Interviewer: What is the target, and where does the binder sit?

Designer: It is an MftR C-terminal domain-containing protein from Streptomycetaceae, possibly a single domain of it. An 86-residue minibinder lies across a mostly helical site with both hydrophobic and basic side chains. All structures and outcomes here are model predictions, with no binding measurements behind them.

Interviewer: The target sequence is MTRTSSRAWAARNPSAKLASRPAGEPPSTALLRTVLVPLTTCGAHSEKALPLVRLILRTPALHARFLERQAQWREGLSTELARRLGLDPAADLYPHLAAGMALTAFDTVLWRWSESEAGDDPTELAEQAFAVIGTSLDTVG

The starting binder, our first reference, is PSEEEDREALERLMENPIFQFLNFVYFDDEEAEALFAGLSPEEIEREERRFERIFDRYEPYAAELEDGGDPDPEEVDRIFEEVLAE

Modelled complex:
């Protein structure tokens, strides 16, 4: 594998994206920036993305694959949160809980955006969702 | 073509909504990294054309869903597996 390929993939991988965020950044901000990568891609390319996302969310076989993918992302995000905050994933509930909250917000935004008319901005929806959970994400312990 | 131009072309490919669809429902991180390791400009163009063919295969099912139909999930799953086995 080449270094160029690894850098491009790292920009699309949630745990690597989270790892790239400034160390002092609040978890709510860092996680928002992480989930915004796929959401802004969908919004910028909505003519092709919207029908495909609708198909994923409304087709049981594809939706199940998507949930499995989100579980993989949750594990990676949990590990990175624990590393960033100096927590022990075996003893502290926060990393897995916070990763789960962020992905639930992501899923909620994607579902709501999938119901929207052309031109709706998933960035605004994501900011709204993270405003709902932000205090909890930033309350470590 | 410079290394910078190759990186930009690969980033454009990974911003493609069809890549995003695949990243949502099939790839794990190891598979995606391996698939895109070291692509030449010619290979990037080939992947872009493959992405459009993938969209064309799914488009009738997306349209059926929007028309109030109920696409057969086994047919959709078969298309996904056939495309990724190529």
């Amino acid at each position: 594998m080449t270094r160029t390929s690894s850098r491009a993939w790292a920009a699309r991988n949630p745990s690597a994206k989270l790892a790239s965020r400034p160390a002092g950044e609040p978890p709510s901000t860092a996680l928002l920036r992480t989930v915004l990568v796929p959401l802004t891609t969908c919004g910028a390319h909505s003519e092709k993305a919207l029908p495909l996302v609708r198909l994923i969310l409304r087709t049981p076989a594809l939706h199940a694959r998507f949930l499995e993918r989100q579980a993989q992302w949750r594990e990676g995000l949990s590990t990175e949160l624990a590393r960033r905050l100096g927590l022990d994933p075996a003893a502290d509930l926060y990393p897995h809980l916070a990763a789960g909250m962020a992905l639930t917000a992501f899923d909620t935004v994607l579902w709501r955006w999938s119901e929207s008319e052309a031109g709706d901005d998933p960035t605004e929806l994501a900011e709204q969702a993270f405003a709902v959970i932000g205090t909890s994400l930033d309350t470590v312990g | 073509p410079s290394e910078e131009e190759d990186r930009e072309a690969l980033e454009r490919l990974m911003e493609n909504p069809i890549f995003q669809f695949l990243n949502f429902v099939y790839f794990d991180d190891e598979e995606a990294e391996a698939l895109f390791a070291g692509l030449s400009p010619e290979e990037i163009e080939r992947e872009e054309r493959r992405f459009e063919r993938i969209f064309d295969r799914y488009e009738p099912y997306a349209a059926e869903l929007e028309d109030g139909g109920d696409p057969d999930p086994e047919e959709v799953d078969r298309i996904f597996e056939e495309v990724l086995a190529e």

What happens in round one, with binder mutations Phe24 to Leu and Phe36 to Asn?

Designer: The pair is predicted to be strongly deleterious. Phe24 fills a hydrophobic patch on the target, where the smaller leucine keeps Ile56, Phe66 and Trp73 but loses Pro38, Cys42 and Phe106. Asn36 picks up the target's Trp9. Either mutation could be responsible.

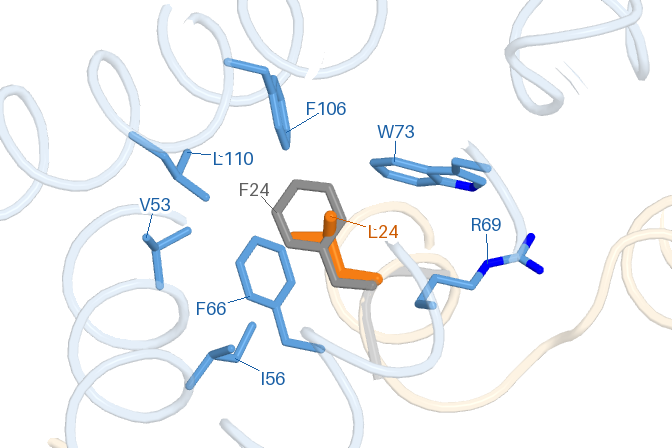
Phe24 to Leu near target Ile56, Phe66, Trp73 and Phe106, with the old side chain gray, the new orange and target residues blue. Each close-up shows one of several predicted models, with close polar atoms joined by dashes; some don't hold up in repeat predictions, and the text doesn't count them.

Interviewer: And Glu15 to Tyr with Phe27 to Val?

Designer: Predicted affinity decreases sharply. Tyr15 gains a backbone hydrogen bond to the target's His45. Val27 trades the backbone bond to target Arg69 for one to Gln72, and touches Arg65 and Glu68. Losing the Arg69 bond may matter.

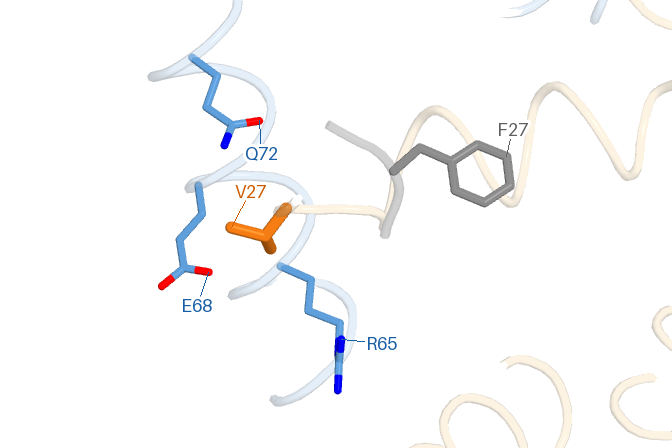
Phe27 to Val, superimposed, near target Arg65, Glu68 and Gln72.

Interviewer: What about Glu15 to Tyr with Pro17 to Arg?

Designer: That ranks far worse, with no reliable binding pose. Pro17 normally rests against the target's His45, Lys48 and Ala49, where a long, positive arginine might be crowded or repelled.

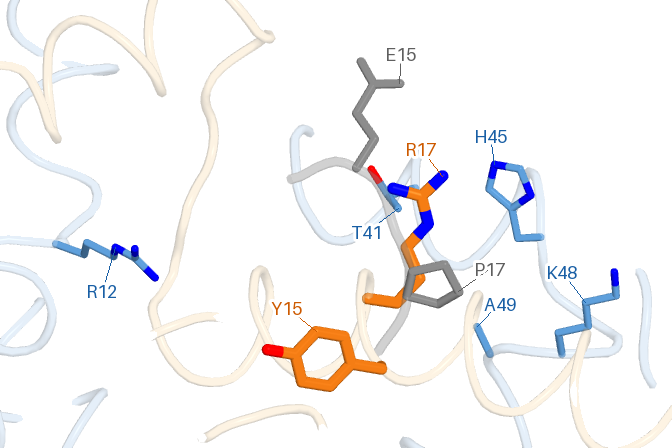
Pro17 to Arg and Glu15 to Tyr near target Thr41, His45 and Lys48.

Interviewer: Next, Ala62 to Trp and Val76 to Met?

Designer: These are predicted to improve binding, and both enter the reference. Trp62 meets the target's Pro51, as alanine does, while Met76 keeps target Leu55 and Leu62 and gives up Thr59. Larger hydrophobic side chains may cover this surface better, though neither mutation can claim the credit alone.

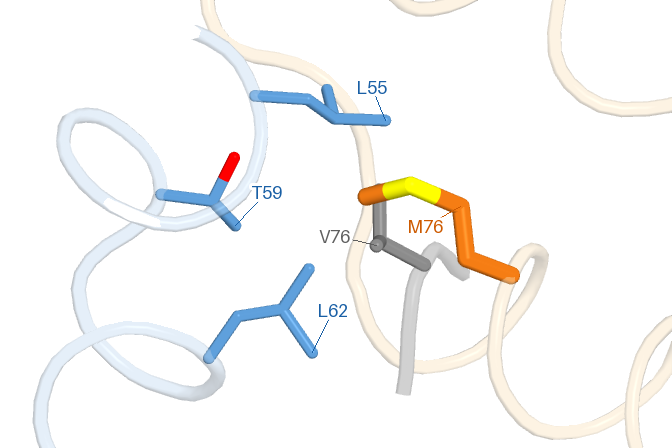
Val76 to Met near target Leu55, Thr59 and Leu62.

Interviewer: How do Phe27 to Ile and Phe55 to Leu fare?

Designer: They rank much worse, and the binder shifts. Ile27 loses the backbone bond to the target's Arg69, hardly reaching it. Position 55 moves from target Lys48 to Leu52, perhaps because leucine lacks a flat ring to lay along the lysine.

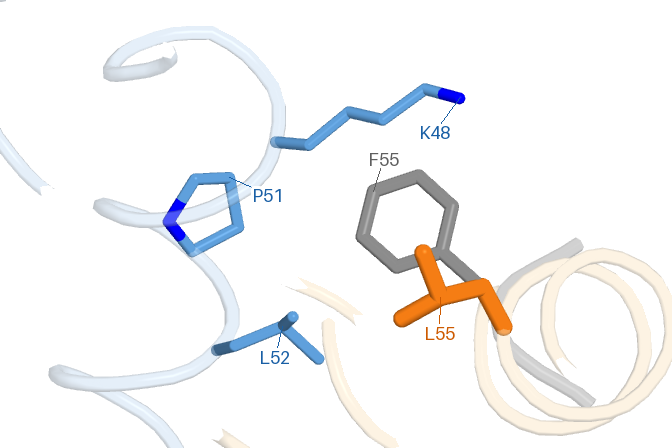
Phe55 to Leu near target Lys48, Pro51 and Leu52.

Interviewer: And Arg7 to Phe with Phe24 to Leu?

Designer: The combination is predicted to be neutral, so the reference stands. Phe7 keeps arginine's contacts with the target's Thr4 and Ala8. Leu24 retains target Phe66 and Trp73 and adds Ile56, but loses Arg69 and Gln70. Leucine therefore seems tolerable here, which casts suspicion on Asn36 in round one, although the background differs.

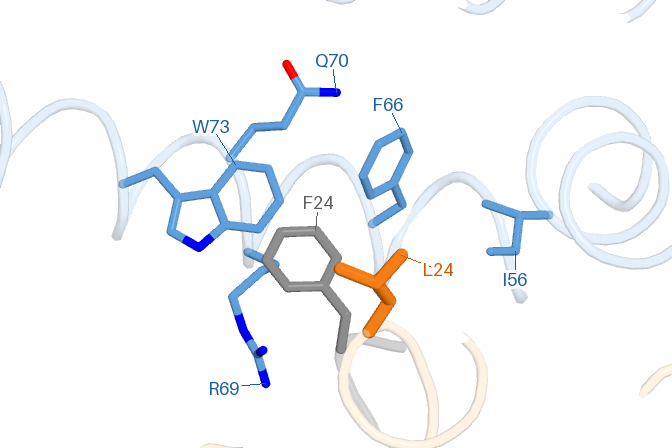
Phe24 to Leu near target Ile56, Phe66, Arg69 and Trp73.

Interviewer: What do Glu3 to Ser and Phe27 to Leu do?

Designer: Predicted affinity increases, and this becomes the reference. Ser3 gives up the hydrogen bond to the target's Thr4, while Leu27 preserves the backbone bond to Arg69. Elsewhere, binder Met14 and Gln20 gain hydrogen bonds to target Arg12 and Pro38, though Phe21 loses some packing. Unlike valine and isoleucine, leucine doesn't branch next to the backbone, which may suit this loop, but its contribution isn't isolated.

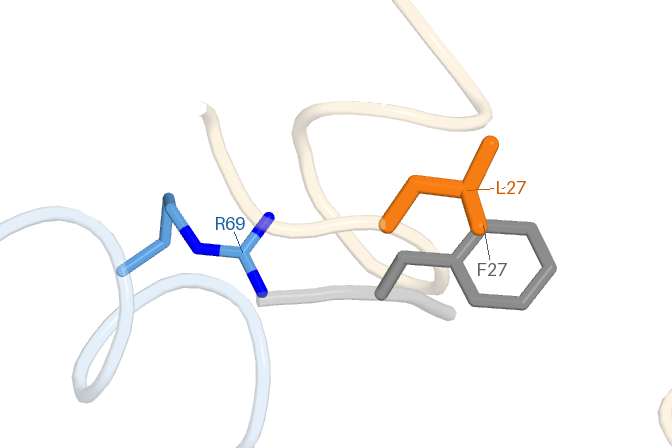
Phe27 to Leu near target Arg69.

Interviewer: Then Tyr58 to Val and Trp62 to Asp?

Designer: They are predicted to impair binding severely. Trp62 lies against the target's Pro51 and Leu52, and Tyr58 grazes Leu55. Neither replacement holds a contact, and the binder moves. A charged aspartate is probably a poor match for that nonpolar surface.

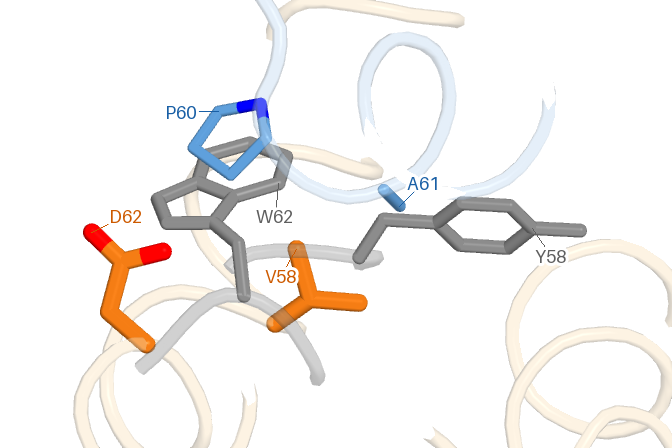
Trp62 to Asp and Tyr58 to Val, superimposed, near target Pro60 and Ala61.

Interviewer: How about Asp28 to Ser and Asp29 to Glu?

Designer: The ranking is essentially unchanged, as is the reference. Position 28 only brushes the target either way. Glu29 stays against target Asn13 and adds a hydrogen bond to Trp73, with no evident net benefit.

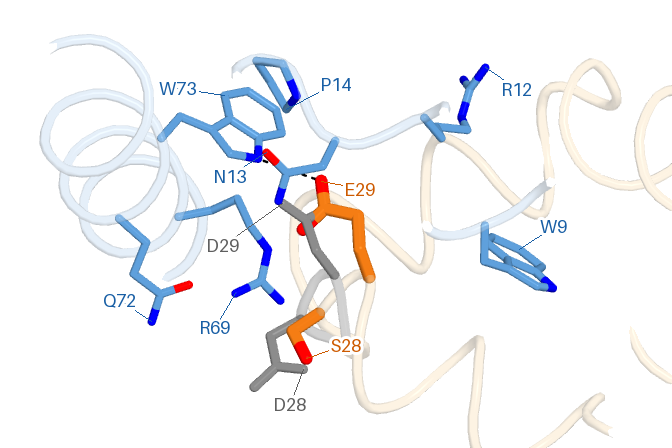
Asp28 to Ser and Asp29 to Glu near target Asn13, Arg69 and Trp73.

Interviewer: Gln20 to Pro, together with Ala32 to Glu?

Designer: Predicted affinity falls steeply, and the binder adopts a different pose. Gln20's hydrogen bond to the backbone of target Pro38 disappears, as does its packing against Thr41, and Pro20 bonds through the backbone to Trp9 instead. Proline may also distort the helix. Glu32 loses alanine's contact with that same tryptophan.

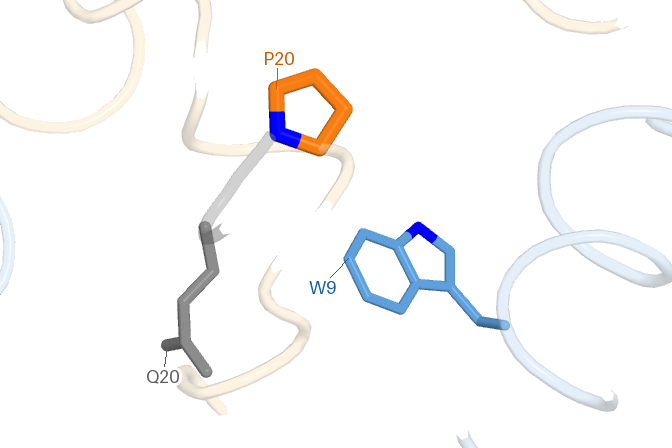
Gln20 to Pro, superimposed, near target Trp9.

Interviewer: What of Phe21 to Met and Tyr61 to Phe?

Designer: This ranks far worse, with a shifted pose. Phe21 sits against the target's Leu52 and Ile56, whereas methionine drops Ile56 and reaches Cys42 and Val53. Position 61 just skims target Leu55 in both designs, so loss of the rigid ring at 21 seems the likelier cause.

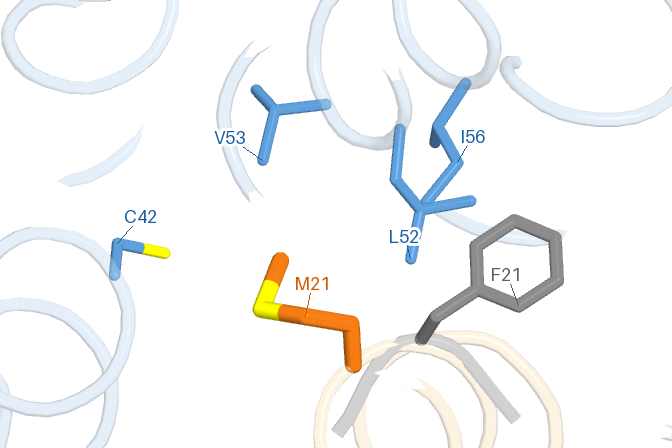
Phe21 to Met near target Cys42, Leu52, Val53 and Ile56.

Interviewer: And Asp6 to Glu with Glu15 to Tyr?

Designer: They are predicted to be highly deleterious, leaving the pose uncertain. Asp6 is only marginally near the target's Thr2, and Glu15 near Thr41 and His45, so contacts explain little. Tyr15 has now appeared in three large predicted losses, making it suspect, though always with a partner.

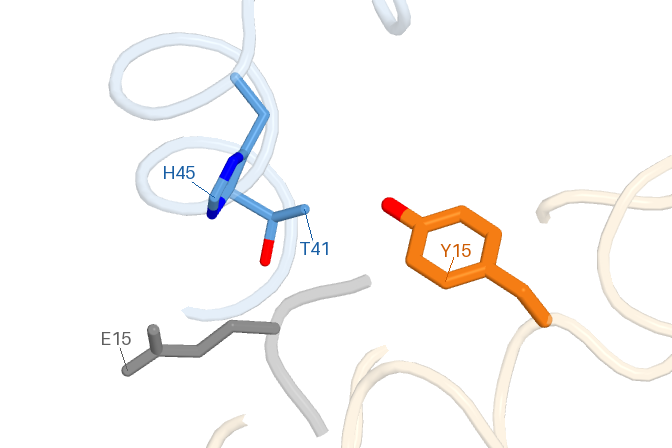
Glu15 to Tyr, superimposed, near target Thr41 and His45.

Interviewer: What follows from Phe21 to Tyr and Phe55 to Ile?

Designer: A large decrease in predicted affinity, and no dependable pose. Both phenylalanines touch the target's Leu52. Tyrosine could push a polar hydroxyl into that hydrophobic region, while isoleucine removes the ring beside target Lys48.

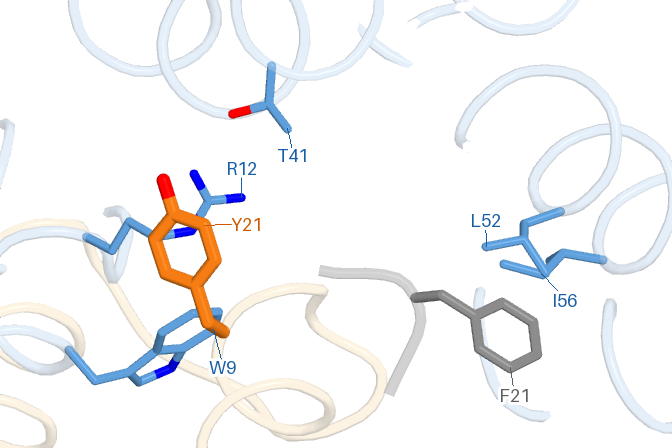
Phe21 to Tyr, superimposed, near target Leu52 and Ile56.

Interviewer: And Glu52 to Met with Phe55 to Leu?

Designer: These rank worse. Met52 still touches the target's Lys48 but cannot form glutamate's salt bridge, and Leu55 keeps that lysine while losing target Leu52. Binder Ile18 gains contact with both, apparently without making up the difference.

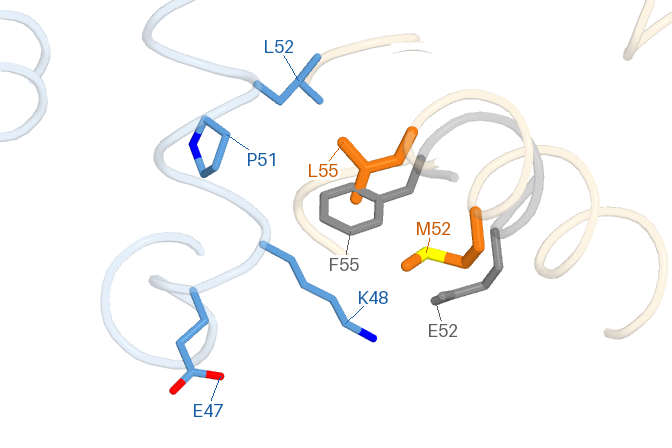
Glu52 to Met and Phe55 to Leu near target Lys48 and Leu52.

Interviewer: How do Leu22 to Thr and Tyr61 to Ser do?

Designer: They are predicted to impair binding greatly. Leu22 has no stable target contact and Tyr61 very little, yet the binder shifts and Leu27 loses its bond to target Arg69. The larger side chains may support the binder's own fold.

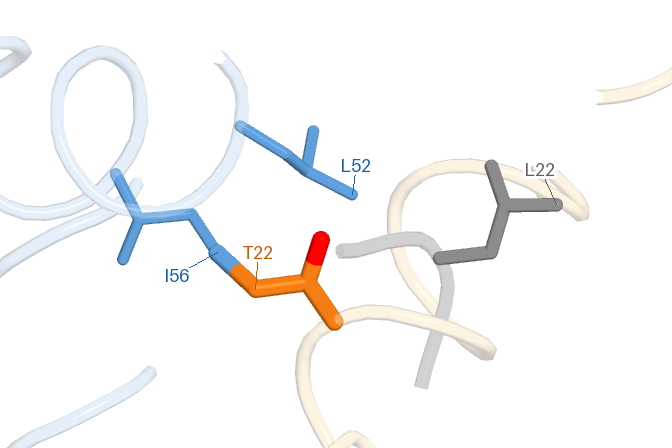
Leu22 to Thr, superimposed, near target Leu52 and Ile56.

Interviewer: Asp6 to Ser and Tyr26 to Asn?

Designer: That design ranks much worse and cannot be placed confidently. Asp6 scarcely meets the target, and Tyr26 only brushes its Leu62 and Arg65. Such light contacts don't account for the result.

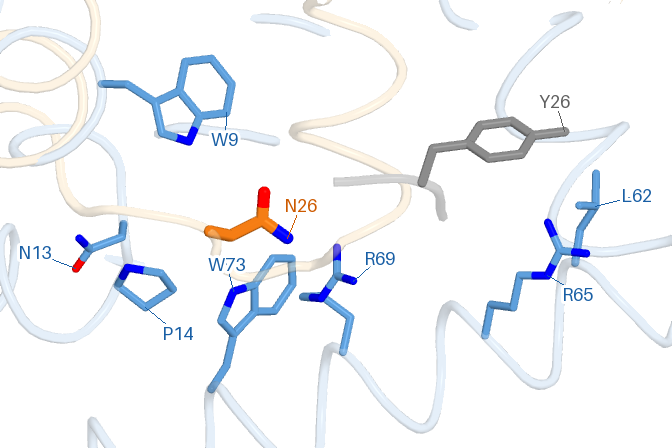
Tyr26 to Asn, superimposed, near target Leu62, Arg65 and Arg69.

Interviewer: What about Gln20 to Met with Asp29 to Glu?

Designer: Predicted affinity decreases. Met20 still touches the target's Pro38 and Thr41, and adds Cys42, but cannot make glutamine's hydrogen bond. Glu29 remains against target Asn13 and was part of a neutral pair earlier, so the missing bond is the more plausible cause.

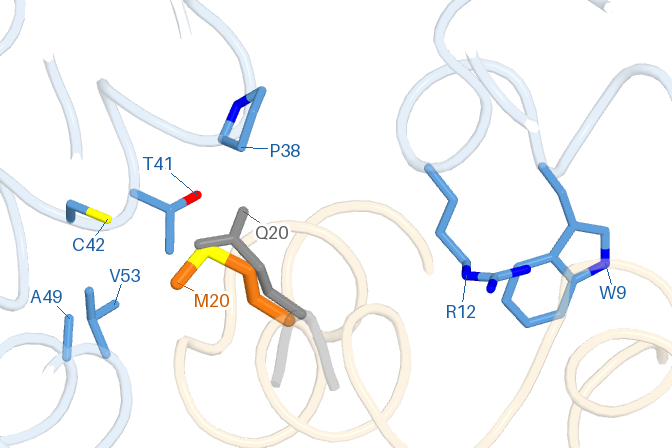
Gln20 to Met near target Pro38, Thr41 and Cys42.

Interviewer: And Phe21 to Ile with Val25 to Gln?

Designer: These are predicted to be very deleterious, with no trustworthy pose. Both original residues touch the target's Ile56, and Val25 also meets its Leu62 and Arg65. Shrinking one and making the other polar probably undermines this hydrophobic cluster.

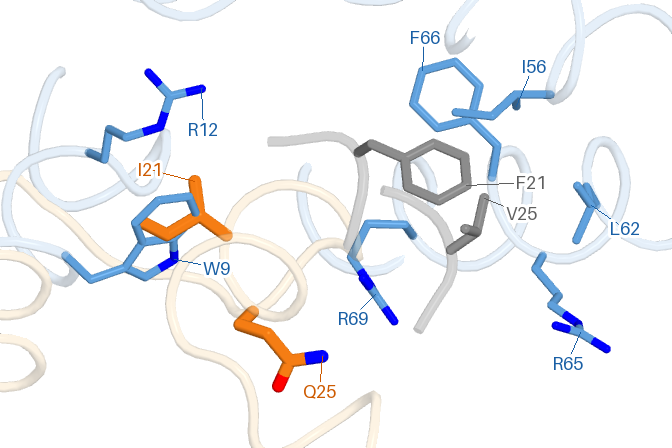
Phe21 to Ile and Val25 to Gln, superimposed, near target Ile56, Leu62 and Arg65.

Interviewer: What happens with Pro17 to Lys and Glu33 to Leu?

Designer: The pair ranks far worse, again without a clear pose. Like arginine, lysine replaces a compact proline with a long, positive side chain near the target's His45 and Lys48. Glu33 lies against target Trp9, so its replacement could contribute too.

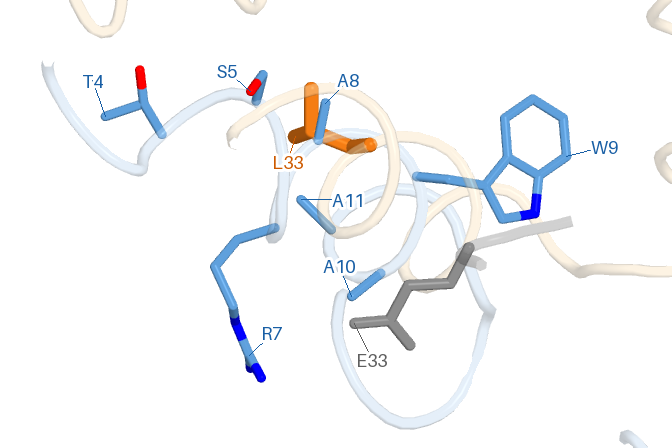
Glu33 to Leu, superimposed, near target Ser5, Ala8 and Trp9.

Interviewer: Which design is best overall?

Designer: The round seven reference, carrying Glu3 to Ser, Phe27 to Leu, Ala62 to Trp and Val76 to Met. It ranks better than the start, and its interface is predicted with confidence.

Its sequence is PSSEEDREALERLMENPIFQFLNFVYLDDEEAEALFAGLSPEEIEREERRFERIFDRYEPYWAELEDGGDPDPEEMDRIFEEVLAE

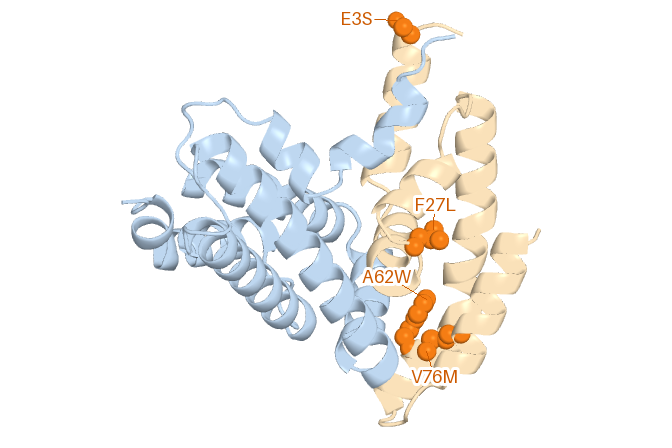
The final complex, with the target pale blue, the binder pale orange and side chains that differ from the start as orange spheres.

Interviewer: So what does this target want from a binder?

Designer: The predictions favor a hydrophobic center, with binder Phe21, Phe24 and Val25 around the target's Ile56, though leucine can be tolerated at 24. Beside it they favor compact Pro17, aromatic Phe55, and large nonpolar residues at 62 and 76, facing the target's Pro51, Leu52, Leu55 and Leu62.

The favored polar contacts are Gln20 to the backbone of target Pro38, the Leu27 backbone to target Arg69, and Glu52 to target Lys48. Binder Glu66 and Asp77 also form salt bridges with target Arg54 and Arg65, though neither is varied here.

Because every mutation comes paired, the warnings are inferences. The predictions disfavor positive charge at binder position 17, tyrosine at 15, valine or isoleucine at 27, aspartate at 62, and replacing Gln20, Phe21 or Phe55. They also suggest caution in shrinking Leu22, Tyr26 or Tyr61, however little these touch the target.